Side-chain replacements in an antibody Fv modelled against RSPRY1

The target was human RING finger and SPRY domain-containing protein 1 (RSPRY1).

Target sequence: LFLKEGRQLTYEKVNLSSIRAMLNSNDVSEYLKISPHGLEARCDASSFESVRCTFCVDAGVWYYEVTVVTSGVMQIGWATRDSKFLNHEGYGIGDDEYSCAYDGCRQLIWYNARSKPHIHPCWKEGDTVGFLLDLNEKQMIFFLNGNQLPPEKQVFSSTVSGFFAAASFMSYQQCEFNFGAKPF

Starting Fv, numbered sequentially along each chain: VH: QVQLQESGPGLVKPSQTLSLTCSFSGFSLSTEGVYVGWIRQPSGKGLEWLAHIDWDDYTYYNPSLKSRLTISKDTSKNQVSLKITSVTAADTAVYFCARSPYWGYYFDSWGQGTLVTVSS VL: DIQMTQSTSSLSASVGDRVTITCRASQSIYSYLNWYQQKPGKAVKLLIYTASTLQSGVPSRFSGSGSGTDYTLTISSLQQEDFATYFCLQSYDDPYTFGQGTKLEIK

Computed backbone of the complex, before any changes:
């Protein structure tokens, strides 16, 4: 698969050996639970809870994976800092012009609160979902168990800043992130 | 019944702007997921996708032609228009409009096509 | 750009024959492949979308198969009305690109 490579942005965003690439407990909506290791998140609230990771990338090609722990509605992808967590209004990652997300429960790709169907089957527990951000070609590519979808490009028309890995969780949903500590 | 019909000038001089109109019936371009697009076929050559526009006014262009193309729609008149600037003989072709009912993944209805010749 | 290649530009067959038309992509297109029929004086007709799904109203003698880079349209028992030119289209990535076409002539 494609490897992630990027130029230095900030220490929190780029240095994987000295920066803990994890979910950011300081960049999270009110009711999302984040594991002690920072790699797993779970929503137990009725609102649509969101988080960004600790690193921001503005150049190169980047890749991370998620393991589906629960197979319900989650919107997982990439967001800039300008994407706002409107967790009490039902808006998540992919519901504004600054984010794009994969939904494996409803089989949708989300951008600017618009959805379109994708051909992947519904995700199930244990599935691996891949997230590629190509800042050279300005495209995002989503994978389910290694099977990729068409590139997504529309989010780049509205964005002027770097991207974070980001996700939103409906009630009782949970997944585990792999930013590269485990082999892909 | 879904129908699309292209209209255009027939003959255009080099360096001018080619304007095409697709008039359609039997569907609305305001329906979520519906796209209308343009494909051309030069004589003796294959088909070339040019552009499409979706129900929410997002536009999609062939990158090799993007600087010369403008696609637009008038939902109340059931029309989609294409303009091609600075035409040359290479733009001589039959021009088709076509509908996708499903996010641009396939075109299920096409017009008959209209021939446009670029000649001095 | 993704190149779509139909290696056979013209094909002759008799009524009742099984006919296979192939289309190859320059990279994997993950079944975002459609088949079209073009006859002189008529609108282009969608036959197969998403590699293998038959469009409503298209006779069951038409079928599509394939994955990755290699895709096939099959006509199981050729009929008189099937003489036409057949094109594939990939809708995986911009620009959408077509194969060059295969003209099917009935003997």
């Amino acid at each position: 698969l494609f490897l992630k490579e990027g130029r230095q942005l900030t220490y929190e965003k780029v240095n994987l050996s000295s920066i803990r690439a994890m979910l950011n407990s300081n960049d999270v909506s009110e009711y999302l639970k984040i594991s002690p290791h920072g790699l797993e998140a779970r929503c137990d609230a009725s609102s649509f809870e969101s988080v960004r990771c600790t690193f921001c990338v503005d150049a190169g090609v980047w890749y991370y994976e998620v393991t589906v722990v629960t197979s319900g509605v989650m919107q997982i992808g990439w967001a800039t800092r300008d994407s706002k967590f409107l967790n009490h209004e039902g808006y998540g990652i992919g519901d504004d012009e600054y984010s794009c997300a994969y939904d494996g429960c409803r089989q949708l790709i989300w951008y600017n609160a618009r959805s379109k169907p994708h051909i992947h089957p519904c995700w199930k527990e244990g599935d691996t979902v891949g997230f590629l951000l190509d800042l050279n070609e300005k495209q995002m590519i989503f994978f389910l168990n290694g099977n990729q979808l068409p590139p997504e490009k529309q989010v780049f028309s509205s964005t002027v800043s770097g991207f974070f890995a980001a996700a939103s969780f409906m009630s009782y949903q949970q997944c585990e992130f792999n930013f590269g500590a485990k082999p892909f | 019944q879904v129908q699309l019909q292209e209209s255009g000038p027939g003959l255009v001089k080099p360096s001018q702007t080619l304007s095409l109109t697709c008039s359609f019936s039997g569907f609305s371009l305001s329906t979520e997921g519906v796209y209308v697009g343009w494909i051309r076929q030069p004589s003796g050559k294959g088909l070339e996708w040019l552009a499409h526009i979706d129900w929410d006014d997002y536009t999609y262009y062939n990158p090799s032609l993007k600087s010369r193309l403008t696609i637009s729609k008038d939902t109340s008149k059931n029309q989609v228009s294409l303009k091609i600037t600075s035409v040359t003989a290479a733009d001589t072709a039959v021009y088709f409009c076509a509908r996708s009912p499903y996010w641009g993944y396939y075109f299920d209805s096409w017009g008959q096509g209209t021939l446009v010749t670029v000649s001095s | 750009d993704i190149q779509m290649t139909q290696s056979t530009s013209s094909l002759s067959a008799s009524v009742g024959d099984r006919v296979t038309i192939t289309c190859r992509a320059s990279q994997s297109i993950y079944s975002y492949l459609n088949w079209y029929q073009q006859k002189p004086g008529k609108a282009v007709k969608l036959l197969i979308y998403t590699a293998s799904t038959l469009q409503s109203g298209v006779p069951s003698r038409f079928s599509g198969s394939g994955s990755g880079t290699d895709y096939t349209l099959t006509i199981s028992s050729l009929q008189q009305e099937d003489f036409a030119t057949y094109f594939c289209l990939q809708s995986y990535d911009d620009p959408y690109t077509f194969g060059q076409g295969t003209k099917l002539e009935i003997k």

All structures and changes in binding described here were predicted by computation, and none was measured.

1. Heavy Y58D with light Y30Q left predicted affinity about the same. Heavy Tyr58 had rested against target Tyr111, Arg114 and Gln154 and hydrogen-bonded to Asn112. The aspartate instead formed a hydrogen bond to Gln154 and a salt bridge to Arg114, but heavy Asp54 lost its own bridge to that arginine. Light Gln30 touched target His120 and Gln148 without the tyrosine's hydrogen bond to the latter. With further contacts appearing at heavy Tyr105 and light Ser26, gains and losses may have cancelled. The starting Fv remained the working design.

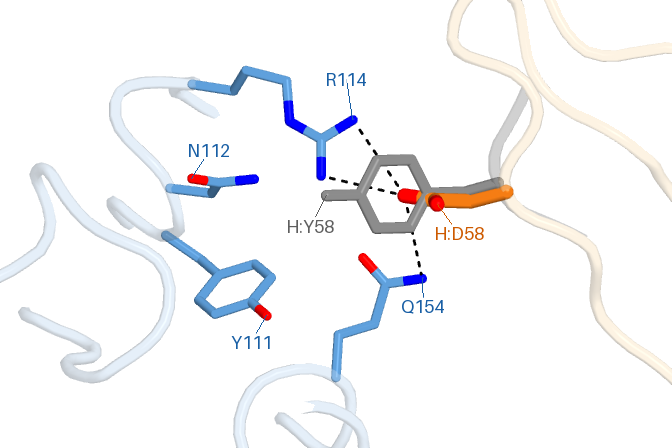
Heavy Y58D beside target Tyr111, Asn112, Arg114 and Gln154, with the old side chain gray, the new one orange and target residues blue. Only one of the repeated predictions is pictured each time, with dashes for its possible hydrogen bonds; the description keeps to bonds found in a majority of the models.

2. With heavy Y58V, light Y32Q and light D93L, predicted affinity decreased sharply, and the design was dropped. Lost were the heavy Tyr58 ring, the light Tyr32 ring that had covered target Ile119 and Pro150, and the light Asp93 charge that had paired with target Lys153. The Fv could no longer be placed reliably, so the new contacts were unknown and no single replacement could be blamed.

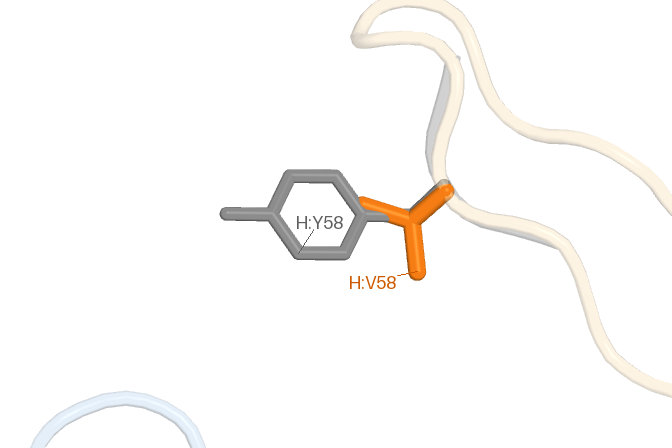
Heavy Y58V, with the previous Fv superimposed on the new pose and no target residue near enough to draw.

3. Heavy S100T and light Y30H, T50Y and L89Q together gave a slight increase in predicted affinity. Light Thr50 had made no lasting contact, whereas the larger tyrosine reached target Ile119, a plausible hydrophobic gain. Light His30 stayed against target Gln148 but lacked the earlier hydrogen bond, and heavy 100 and light 89 did not engage the target before or after. All four replacements entered the working design, their separate contributions unresolved.

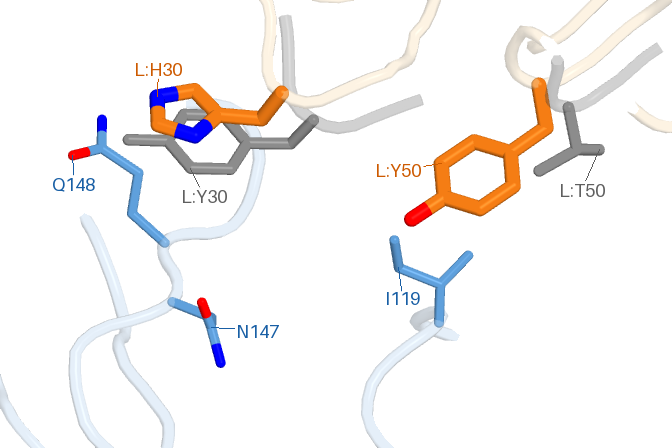
Light Y30H and T50Y with target Ile119, Asn147 and Gln148.

4. The combination of heavy W55G and W103Y with light Y32F and Y50I decreased predicted affinity and was not kept. Glycine could not supply the ring that heavy Trp55 had laid against target Arg114, and light Ile50 only grazed target Ile119. The aromatic exchanges preserved their packing, heavy Tyr103 with target Lys116 and Pro117, and light Phe32 with target Ile119 and Pro150. Light Tyr92, however, lost its hold on target Leu149. Reduced surface coverage at several sites probably added up.

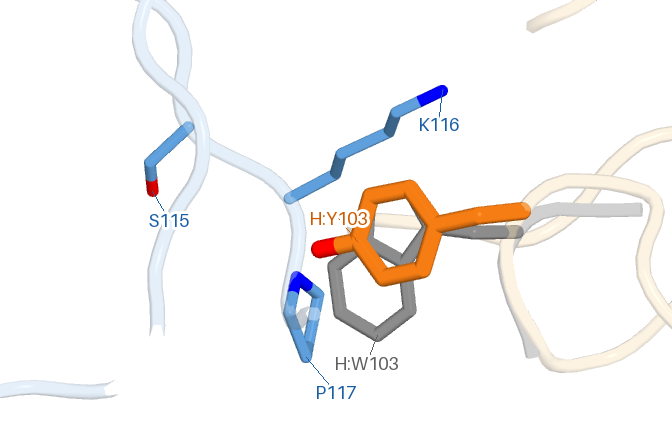
Heavy W103Y with target Ser115, Lys116 and Pro117.

5. Heavy E32L and D56W, made alongside light H30L, Y32F and D93F, produced a large decrease in predicted affinity, and the working design stood. No dependable binding geometry emerged. All five replacements increased hydrophobicity, and two removed the aspartates that had formed salt bridges with target Arg114 and Lys153. Loss of charge pairing was a reasonable explanation, particularly as design 2 had also lacked light Asp93, but neither design tested that residue alone.

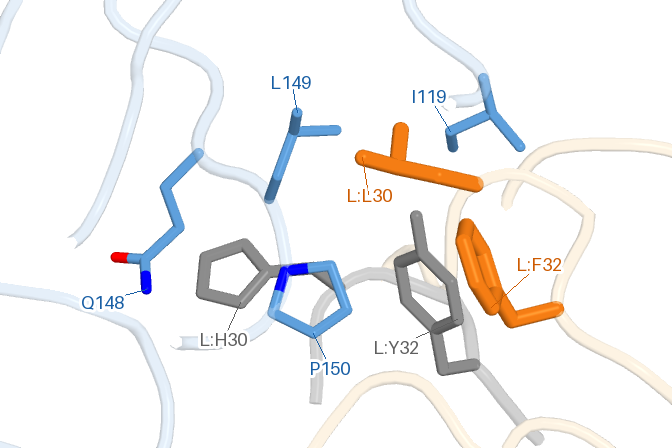
Light Y32F and H30L with target Ile119, Gln148, Leu149 and Pro150.

6. After heavy T100S, Y102H and Y106W and light H30Y and Y50W, predicted affinity increased slightly. The restored light Tyr30 regained its hydrogen bond to target Gln148, and the broader ring of light Trp50 spanned target His118 as well as Ile119. Light Tyr32 also gained a hydrogen bond to the Ile119 backbone. These gains may have outweighed the loss of packing between heavy 102 and target Pro117; heavy 100 and 106 made no persistent contact. This became the working design.

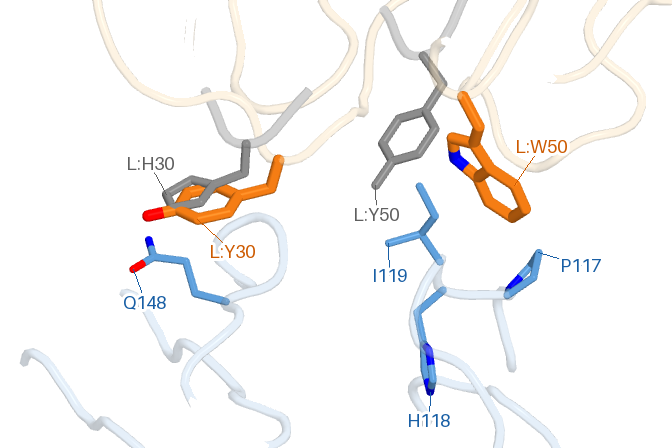
Light H30Y and Y50W with target Pro117, His118, Ile119 and Gln148.

7. Light T53Y, L54R and Q55H made no appreciable difference to predicted affinity and were not carried forward. Neither the old nor the new side chains engaged the target consistently. The hydrogen bond from heavy Tyr60 to target Gln154 disappeared without evident cost.

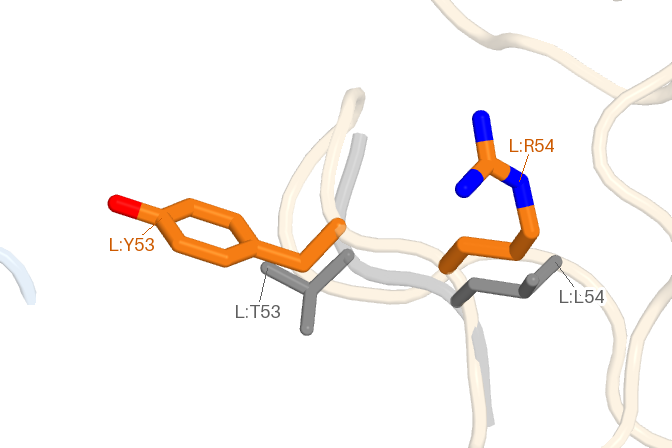
Light T53Y and L54R, with no target residue within drawing distance.

8. Heavy G104N, W106Y and S109P decreased predicted affinity greatly and were discarded. None of these positions contacted the target steadily in either form, but their neighbours were affected. Heavy Trp103 and Tyr105 lost their hydrogen bonds to the backbone of target Ser115 and Pro117, respectively, although heavy His102 picked up contacts with target Ser115 and Lys116. Because glycine permits unusual backbone angles and proline restricts them, a reshaped CDR-H3 loop was a likely cause.

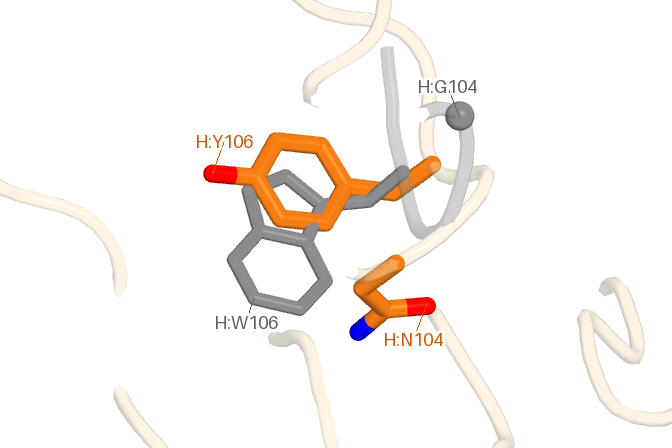
Heavy G104N and W106Y, with the previous Fv overlaid on the new pose and no target residue close enough to show.

9. For heavy H102Y with light S28K, L54R and Q55E, the result was a small increase in predicted affinity, and all four passed into the working design. Heavy Tyr102 again lay against target Pro117, which the histidine had not engaged. Aromatic rings pair well with proline, so this contact may have helped, though it was not isolated. The three light-chain positions showed no stable contact before or after.

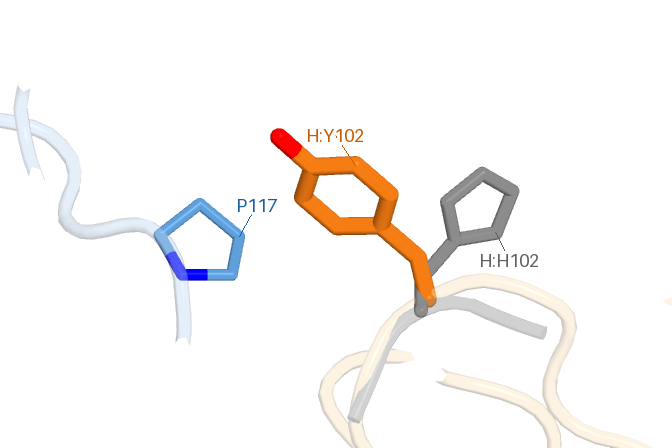
Heavy H102Y with target Pro117.

10. When light R54L was made alone, predicted affinity was essentially unchanged, and the working design kept the arginine. Neither side chain held on to the target, suggesting that light Arg54 had contributed little to design 9. Contacts of heavy Trp55 with target Arg114 and heavy Tyr60 with target Gln154 lapsed without a clear penalty.

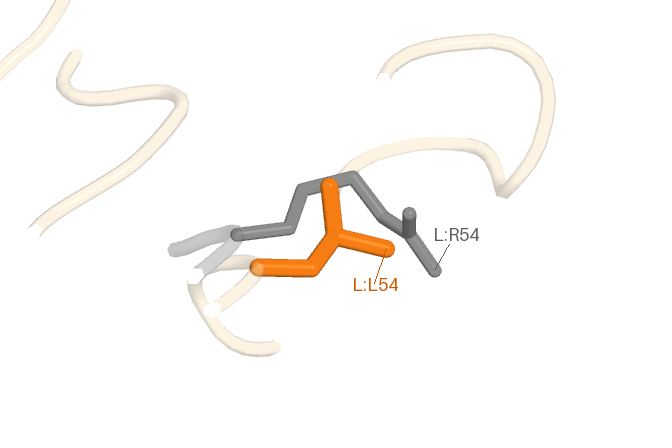
Light R54L, with no target residue near enough to appear.

11. Pairing light T53R with R54L increased predicted affinity, and both were adopted. Since R54L alone had been neutral, the gain pointed to light Arg53. The threonine had made no steady contact, and the arginine merely brushed target Ile119, while light Tyr30 gained packing against target Asn147. These modest changes did not fully explain the result. Size alone seemed insufficient, as tyrosine at light 53 had brought no evident benefit in design 7.

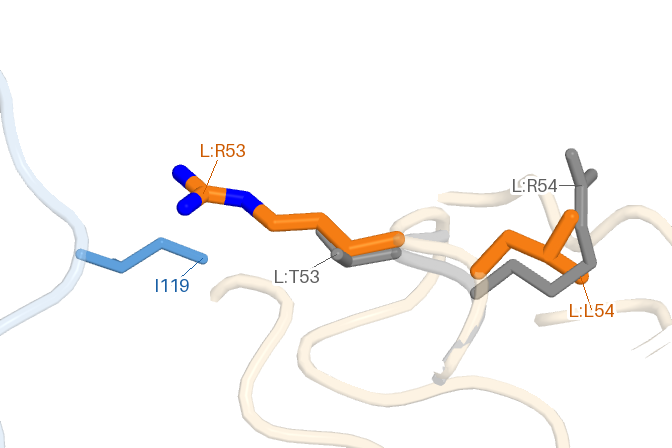
Light T53R and R54L with target Ile119.

12. The single reversion light K28S decreased predicted affinity slightly, so the lysine stayed. This suggested that it had supplied some of the gain in design 9. Neither residue touched the target consistently, and the contacts offered no explanation.

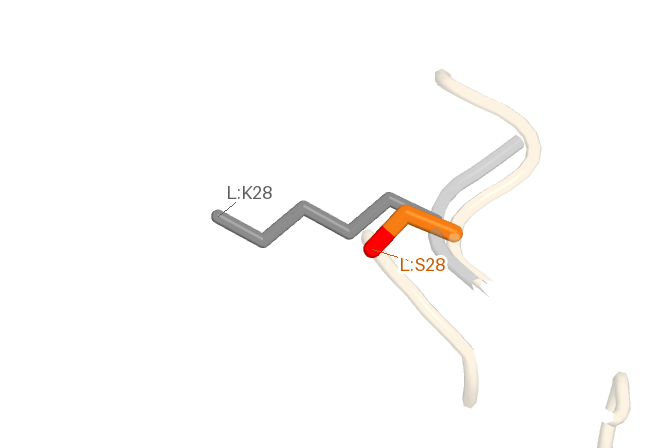
Light K28S, with no target residue in drawing range.

13. Heavy Y60T brought a decrease in predicted affinity and was rejected. The short threonine did not reproduce the tyrosine's hydrogen bond to target Gln154. That bond had vanished harmlessly in designs 7 and 10, however, so the ring may have mattered more as a support for the surrounding interface. In keeping with this, heavy Tyr58 lost its packing against target Arg114 and light Tyr30 against target Asn147, while light Lys28 came near the like charge of target Arg7.

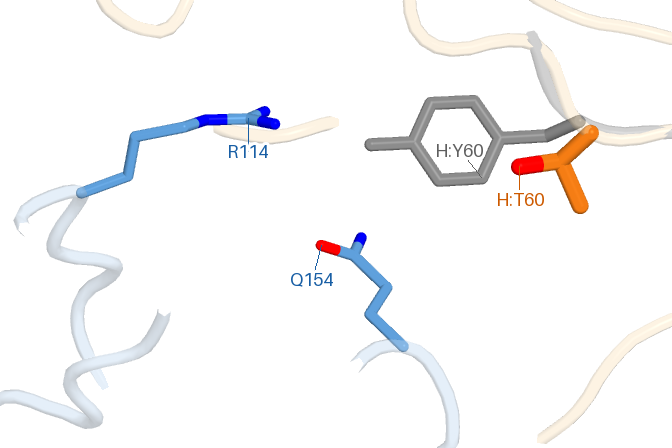
Heavy Y60T with target Arg114 and Gln154.

14. With light Y32W alone, predicted affinity decreased steeply, and the working design retained the tyrosine. Light Tyr32 had packed against target Ile119, His120 and Pro150 and hydrogen-bonded to His120 and the Ile119 backbone. Tryptophan still touched Ile119 and Pro150 but made neither bond, and light Tyr30, Trp50 and Tyr92 also lost contacts. The site apparently suited the size and hydroxyl of tyrosine, with the bulkier indole disturbing its neighbours. Phenylalanine and glutamine had also appeared here only in poorer designs, though among other replacements.

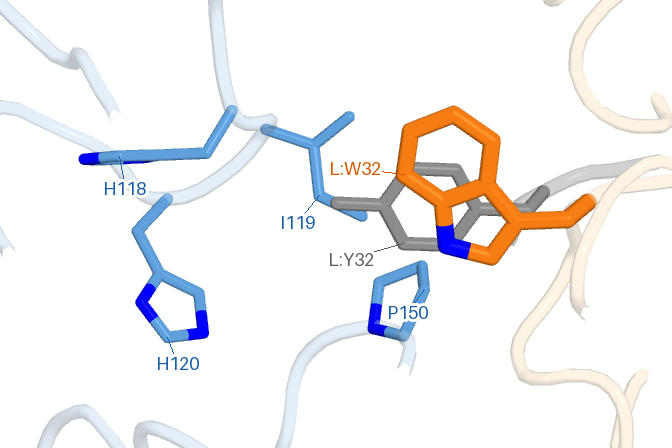
Light Y32W with target His118, Ile119, His120 and Pro150.

Design 11 was the best overall, with predicted affinity far above that of the starting Fv and a confidently modelled interface. Its net replacements were heavy Y106W and light S28K, T50W, T53R, Q55E and L89Q.

Final Fv: VH: QVQLQESGPGLVKPSQTLSLTCSFSGFSLSTEGVYVGWIRQPSGKGLEWLAHIDWDDYTYYNPSLKSRLTISKDTSKNQVSLKITSVTAADTAVYFCARSPYWGYWFDSWGQGTLVTVSS VL: DIQMTQSTSSLSASVGDRVTITCRASQKIYSYLNWYQQKPGKAVKLLIYWASRLESGVPSRFSGSGSGTDYTLTISSLQQEDFATYFCQQSYDDPYTFGQGTKLEIK

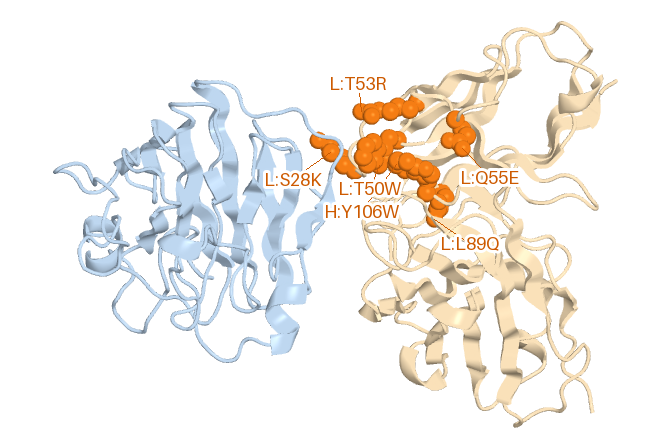
The whole final complex, with the target pale blue, the Fv pale orange and side chains that differ from the start shown as orange spheres.

The predictions favored aromatic side chains over the target's Pro117 to His120 and Gln148 to Pro151 segments, with acidic partners for its basic residues. On the light chain, this meant tyrosine at 32 above all, hydrogen-bonding tyrosines at 30 and 92, a broad ring at 50, and aspartates at 93 and 94 facing target Lys153. On the heavy chain, Asp54, Trp55, Asp56 and Tyr58 surrounded target Arg114, and tyrosine was preferred to threonine at 60. Heavy Tyr102, Trp103 and Tyr105 held target Ser115 to Pro117 through packing and backbone hydrogen bonds. Light Arg53 and, more weakly, Lys28 were favored despite little direct contact. The clearest things to avoid were tryptophan at light 32 and loss of the ring at heavy 60. Combined replacements also argued against exchanging interface aspartates for hydrophobic residues, shrinking the rings at heavy 55 and light 50, and restricting the CDR-H3 backbone.